Student: The target is a bAvd-like domain-containing protein from Pseudomonadota, possibly just one domain of it: MAIHHQLPIYKAAYGLLKLMTTITKNMPKDFKASIGGEIRSLCVQSVILIARANAAQDKAPHLTTLLEHIHAAEILLRLSQDMRFISTGQYATAISLTDVIGKQANGWRKSAIVPAPVTSPPRQSCQSEIF

The starting design is a 76-residue minibinder: SGQEEEDAARSEENEEYLMALFEMYGEGIQAGRLSEAQKERFVDLLERIAQVFPEDEPDFEAEEELLDRMERVLRQ

Predicted starting complex, target first:
């Protein structure tokens, strides 16, 4: 099941970037320039890391860094909600997107580390599938 | 105003175009059709588009130029 399923992770990362650009626009200036800017930078880098992982032979380092960026963004998003600079609804939407990215990146990283399985002749496939 | 409606439509069209470019990129990699230079250039242009997202106002001309260049890279 080698697939080009990267579109869902791209859509989630781009959606998160759009959401942060919109909500940081309305933050107080000092917060926008500091914490808001940091979240936006993490979101930009997340989109870039997905494209780099897609193109790289060794995908795991890029996907590991992506997961670290998403975790950092989640921490800062929680801070932004705690300070009431983003709504509970905006926070919930942002976290649903970081959750999609995290699950997709973890699954992708696992499949990138495991060597491709050796394809067995068709006769053996029934026995192999039982395992 | 008519300009604001045109800007909203323009922004939405550019977003749809970018998603189509992501699909072309992924398909090209999977098919082995993209050189290393094409992959590197696509990522470079993507980084530039992501940085065109302004805090207060979009730069549609810059975004559209970069989208055109991304497509040309994929179709080389």
């Amino acid at each position: 099941m080698a697939i080009h399923h990267q579109l869902p992770i791209y859509k989630a990362a781009y959606g998160l970037l759009k959401l942060m650009t919109t909500i940081t626009k309305n933050m107080p200036k000092d917060f926008k320039a500091s914490i808001g800017g940091e979240i936006r930078s993490l979101c930009v880098q997340s989109v870039i890391l997905i494209a780099r992982a897609n193109a790289a032979q060794d995908k795991a380092p890029h996907l590991t860094t992506l997961l670290e960026h998403i975790h950092a963004a989640e921490i800062l998003l929680r801070l932004s909600q705690d300070m009431r600079f983003i709504s509970t609804g905006q926070y919930a939407t942002a976290i649903s997107l970081t959750d999609v990215i995290g699950k997709q990146a973890n699954g992708w990283r696992k499949s990138a580390i495991v060597p491709a399985p050796v394809t067995s002749p068709p006769r053996q496939s029934c026995q192999s599938e039982i395992f | 105003s008519g300009q604001e409606e045109e800007d909203a439509a323009r922004s939405e069209e550019n977003e749809e175009y970018l998603m189509a470019l992501f699909e072309m990129y992924g398909e090209g990699i999977q098919a082995g059709r993209l050189s290393e230079a094409q992959k590197e250039r696509f990522v470079d242009l993507l980084e530039r588009i992501a940085q065109v997202f302004p805090e207060d106002e979009p730069d549609f001309e810059a975004e559209e130029e970069l989208l055109d260049r991304m497509e040309r890279v994929l179709r080389q």

Where do they meet?

Tutor: The binder's first two helices and the following loop lie against a helical surface of the target. That surface includes aromatic Y10 and Y14, nonpolar V44, V47, I48 and A51, and charged K18, K32, R40 and R52. Every structure here, and every gain, loss or tie, is a computational estimate rather than a measurement.

Student: Call the best design so far the parent sequence. Does E15R give the binder better affinity than the parent has?

Tutor: No, predicted affinity is far poorer. In helix 1, the binder's E15 rests against target Y14 and forms a salt bridge with target K18. The arginine candidate has no reliable pose, plausibly because attraction to K18 becomes repulsion.

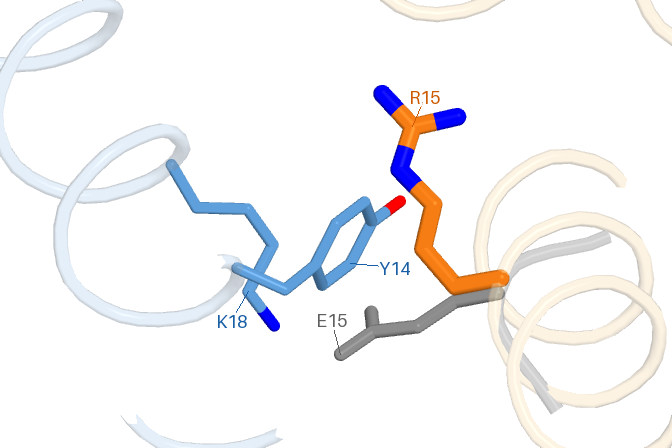
E15R is overlaid on the parent's pose beside target Y14 and K18, with the old side chain gray, the new one orange and target residues blue. Here and below, any dashes link polar atoms that lie close in one sampled model; the text follows the consensus of the predictions, so the two can differ.

Student: Can you tell me whether F22L damages the interface?

Tutor: Yes, predicted binding suffers. The binder's F22, in helix 1, lies against target Y10, and with leucine the binder's placement becomes uncertain. Leucine is hydrophobic too, but may not replace the broad face of a ring.

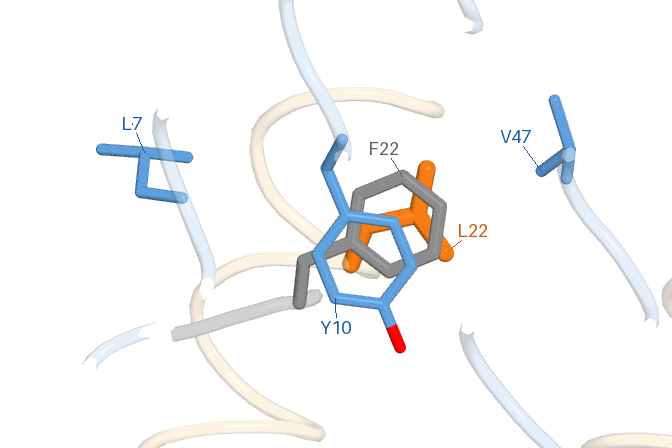
F22L is shown with target L7, Y10 and V47.

Student: Does I49F favor binding or disfavor it?

Tutor: It is predicted to favor it strongly. The binder's I49, in helix 2, has no consistent partner, whereas phenylalanine reaches target Y14, probably burying more of that ring. Binder V43 also gains contact with target R52. This candidate becomes the parent sequence.

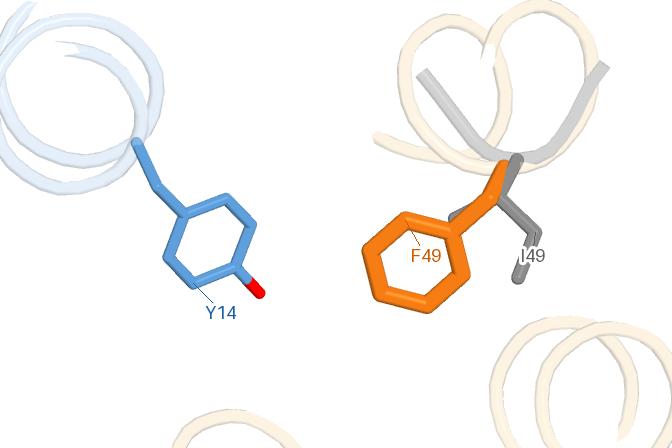
I49F is shown with target Y14.

Student: Does the S11R candidate enhance binding?

Tutor: No, it reduces predicted binding. The binder's S11, in helix 1, hydrogen-bonds to target K18. Arginine finds no lasting contact and may be unwelcome near another positive charge. A new salt bridge from binder E55 to target K32 apparently cannot compensate.

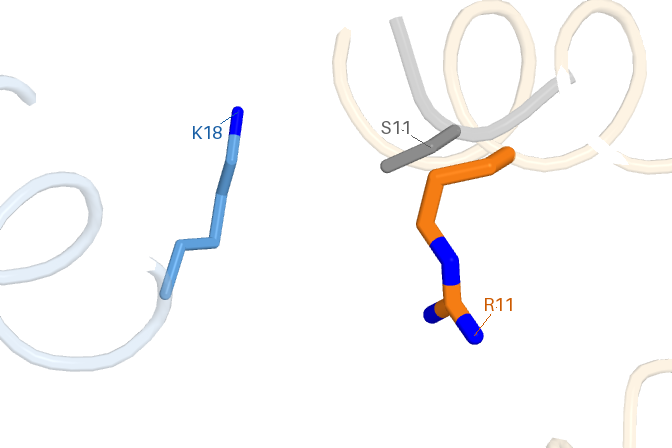
S11R is shown with target K18.

Student: How would binding shift if the binder took on F53V?

Tutor: It is expected to strengthen. At the end of helix 2, valine keeps phenylalanine's contacts with target Y14, L17 and K18. It stops packing against target T21, and its backbone hydrogen bond moves from target R40 to T21. The smaller side chain may let the helix end settle better. The parent sequence now carries I49F and F53V.

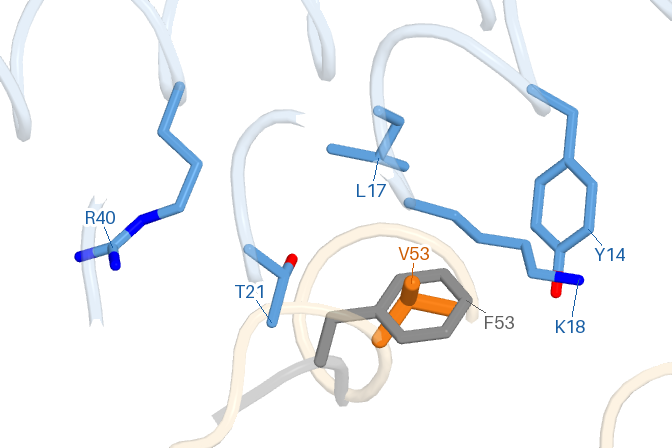
F53V is shown with target Y14, L17, K18, T21 and R40.

Student: Is binding lower or higher after P54D?

Tutor: Much lower, by the prediction. The binder's loop proline leans on target R40. Aspartate instead meets target T21, hydrogen-bonds to T22 and pairs with K25. The binder shifts, gaining some contacts but losing those from its S11 to target K18 and its M19 to target L7 and K11. Proline's rigidity may keep the loop aligned.

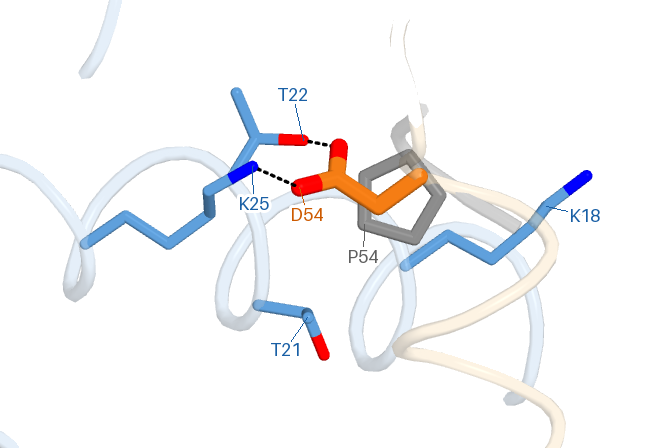
P54D is shown with target K18, T21, T22 and K25, the parent overlaid on the new pose.

Student: Does E47V give better affinity than the parent sequence has?

Tutor: No, computed affinity is far poorer. Both glutamate and valine touch target I48 from helix 2, so the contacts don't explain the drop.

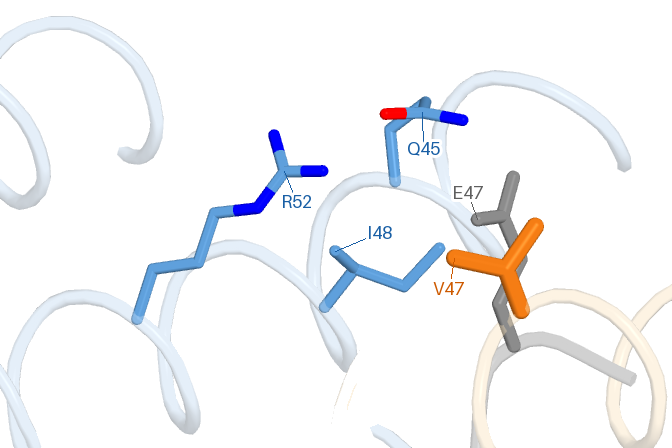
E47V is shown with target Q45, I48 and R52.

Student: Does I29L harm the interface or help it?

Tutor: Predicted binding suffers badly. The binder's I29, in helix 1, sits against target N54 and A55, while the leucine candidate cannot be placed with confidence. The two side chains are the same size, so the position of the branch may matter.

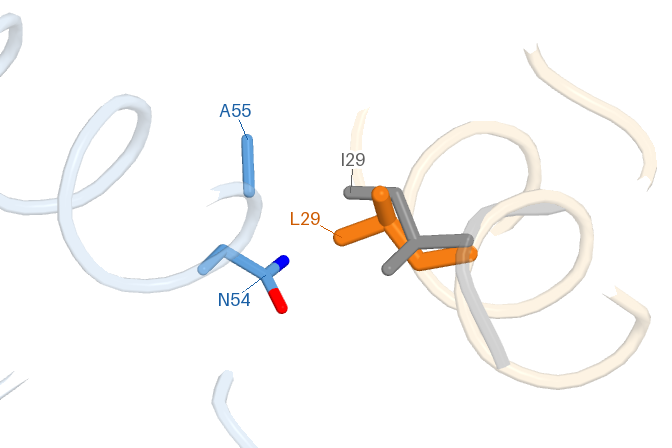
I29L is overlaid on the parent's pose beside target N54 and A55.

Student: Does F22V favor binding or disfavor it?

Tutor: It strongly disfavors modelled binding. Valine touches target V47 instead of Y10, and helix 1 shifts, picking up target H5 but losing its hydrogen bond and salt bridge to target K18. Together with F22L, this suggests that an aromatic ring here helps position the binder.

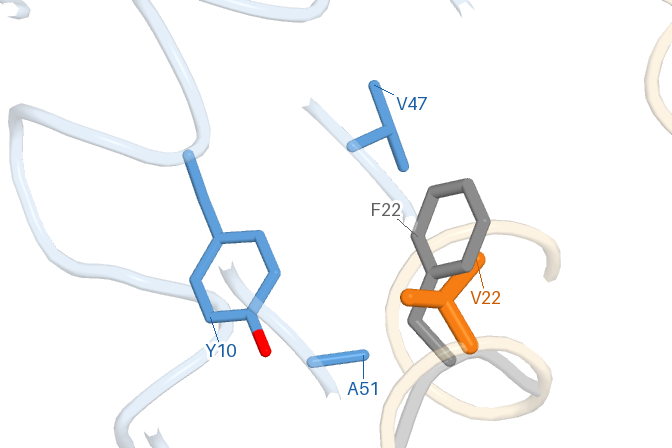
F22V is shown with target Y10, V47 and A51, the parent overlaid on the new pose.

Student: Does the E55D mutation enhance binding?

Tutor: No, predicted binding is essentially unaltered. Either acidic loop residue only grazes target T21, so shortening the side chain probably matters little. The parent sequence keeps E55.

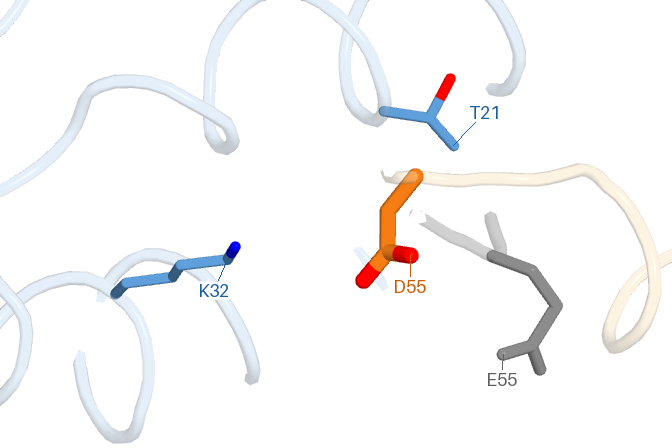
E55D is shown with target T21 and K32.

Student: How would binding shift with Y25D?

Tutor: It is expected to weaken greatly. From helix 1, the binder's Y25 covers target A51 and N54 and hydrogen-bonds to the backbone of A51. Aspartate makes no stable contact, and the binder adopts a different pose. It presumably lacks both the reach and the hydrogen-bond donor this spot needs.

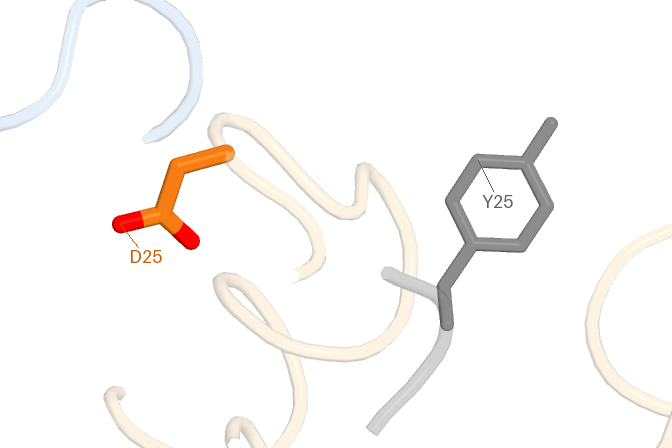
Y25D is shown with the parent overlaid on the new pose and no target residue near enough to draw.

Student: Is binding lower or higher after V43I?

Tutor: Higher, as computed. In the current parent, V43 in helix 2 touches target A51. Isoleucine keeps that contact and also reaches target R52, so its extra carbon probably fills a little space. The mutation joins the parent sequence.

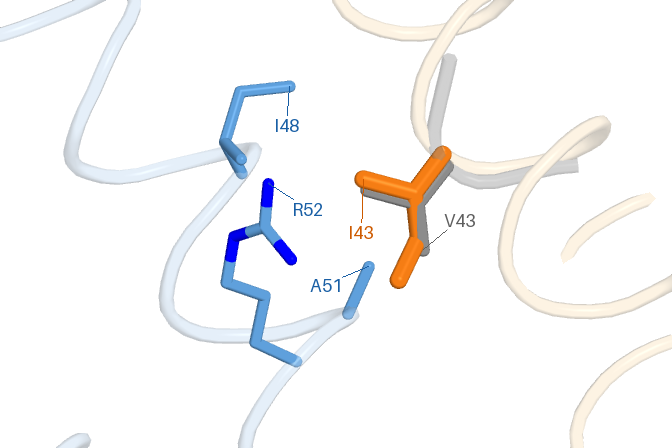
V43I is shown with target I48, A51 and R52.

Student: With V43I in place, does I29L give better affinity?

Tutor: No, predicted affinity is again far poorer. Leucine leaves target N54 and A55 for R52, and the binder shifts, so that its S11 and E15 lose their bonds to target K18. Isoleucine's shape seems to matter in both backgrounds.

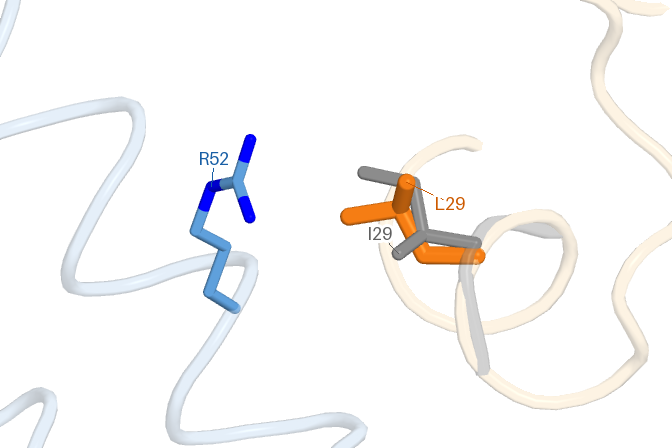
I29L is shown with target R52, the parent overlaid on the new pose.

Student: Can you tell me whether E15F damages the interface?

Tutor: Yes, modelled binding suffers. Phenylalanine still lies against target Y14 but cannot form the salt bridge with target K18, and binder M19 loses contact with target Y10. Taken with E15R, this points to the value of a negative charge here.

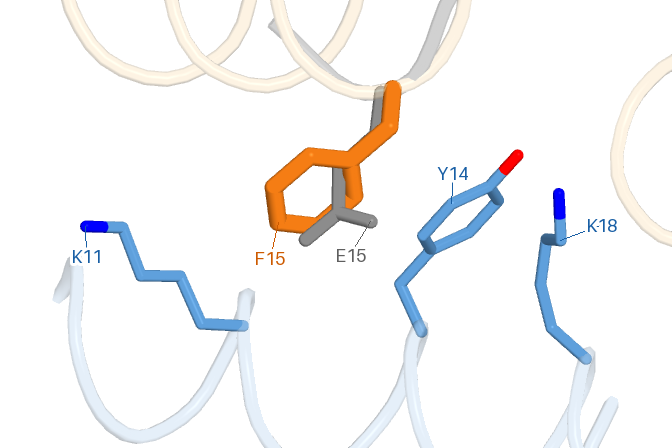
E15F is shown with target K11, Y14 and K18.

Student: Does E47L favor binding or disfavor it?

Tutor: It is predicted to disfavor it strongly. In this parent, E47 hydrogen-bonds to target Q45 besides touching target I48. Leucine yields no dependable pose. Since valine also fares badly, the position may need a polar side chain.

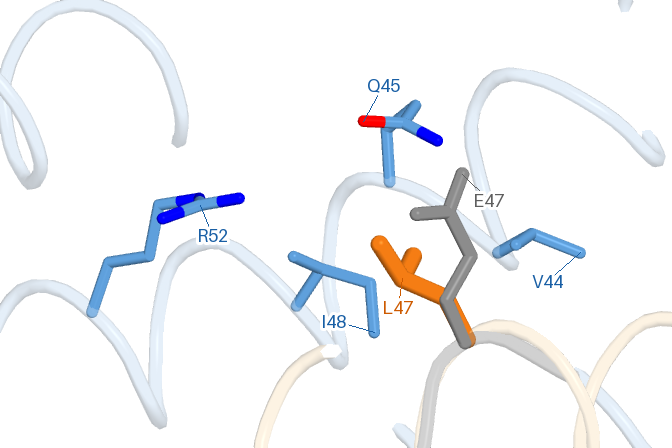
E47L is overlaid on the parent's pose beside target V44, Q45, I48 and R52.

Student: Does the M19F candidate enhance binding?

Tutor: No, it sharply reduces predicted binding. The binder's M19, in helix 1, nestles among target L7, Y10, K11 and Y14. Phenylalanine keeps these and adds target I3, but the pose shifts, breaking the hydrogen bonds from binder S11 to target K18 and binder Y25 to target A51. A rigid ring may fit less well than flexible methionine.

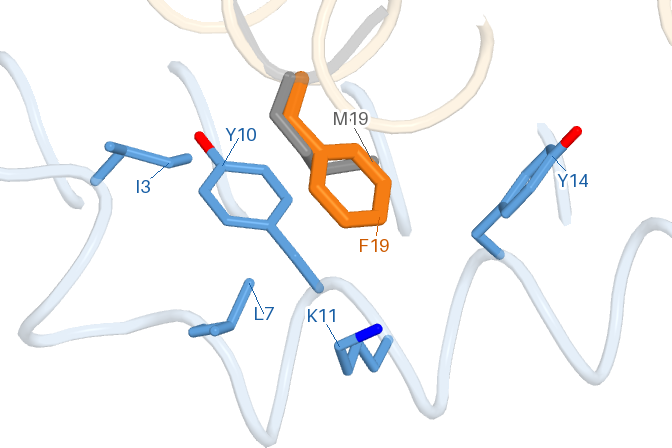
M19F is shown with target I3, L7, Y10, K11 and Y14, the parent overlaid on the new pose.

Student: How would binding shift with A50L?

Tutor: It is expected to stay about the same. In helix 2, alanine touches target V44, while leucine also reaches target Y14, L17, V47 and I48. Binder V53 gains a backbone hydrogen bond to target R40 but loses target L17 and K18, and binder P54 loses L17 too. Gains and losses may cancel, and the parent sequence keeps A50.

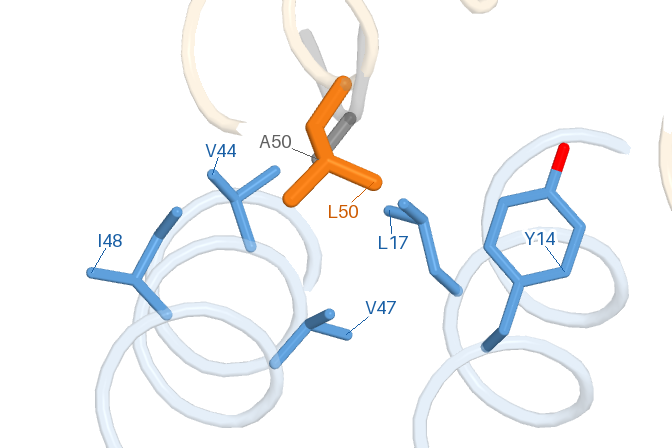
A50L is shown with target Y14, L17, V44, V47 and I48.

Student: Which candidate ranks best overall?

Tutor: The one carrying I49F, F53V and V43I, which has a confidently modelled interface and is predicted to bind far better than the start: SGQEEEDAARSEENEEYLMALFEMYGEGIQAGRLSEAQKERFIDLLERFAQVVPEDEPDFEAEEELLDRMERVLRQ

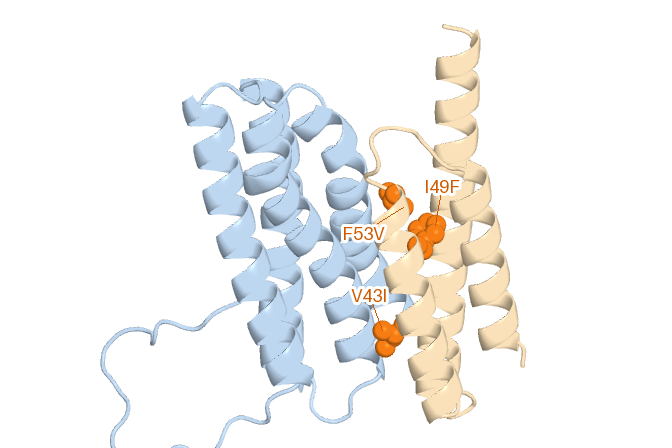
The final complex is shown with the target pale blue, the binder pale orange and side chains that differ from the start as orange spheres.

Student: What does this target want from a binder?

Tutor: In binder helix 1, the predictions favor small, polar S11 and acidic E15 facing target K18, flexible M19 and aromatic F22 against target Y10, Y25 bonding to the backbone of target A51, and beta-branched I29 beside target N54 and A55.

In helix 2, they favor isoleucine at 43 against target A51 and R52, glutamate at 47 by target Q45, an aromatic ring at 49 on target Y14, and compact valine at 53. In the loop, they prefer proline to aspartate at 54, while 55 accepts either acid.

They argue against positive charge near target K18, nonpolar replacements at binder positions 15 and 47, losing the rings at 22 and 25, leucine at 29 and phenylalanine at 19. Added contacts seem to help predicted binding only when the rest of the interface stays in place.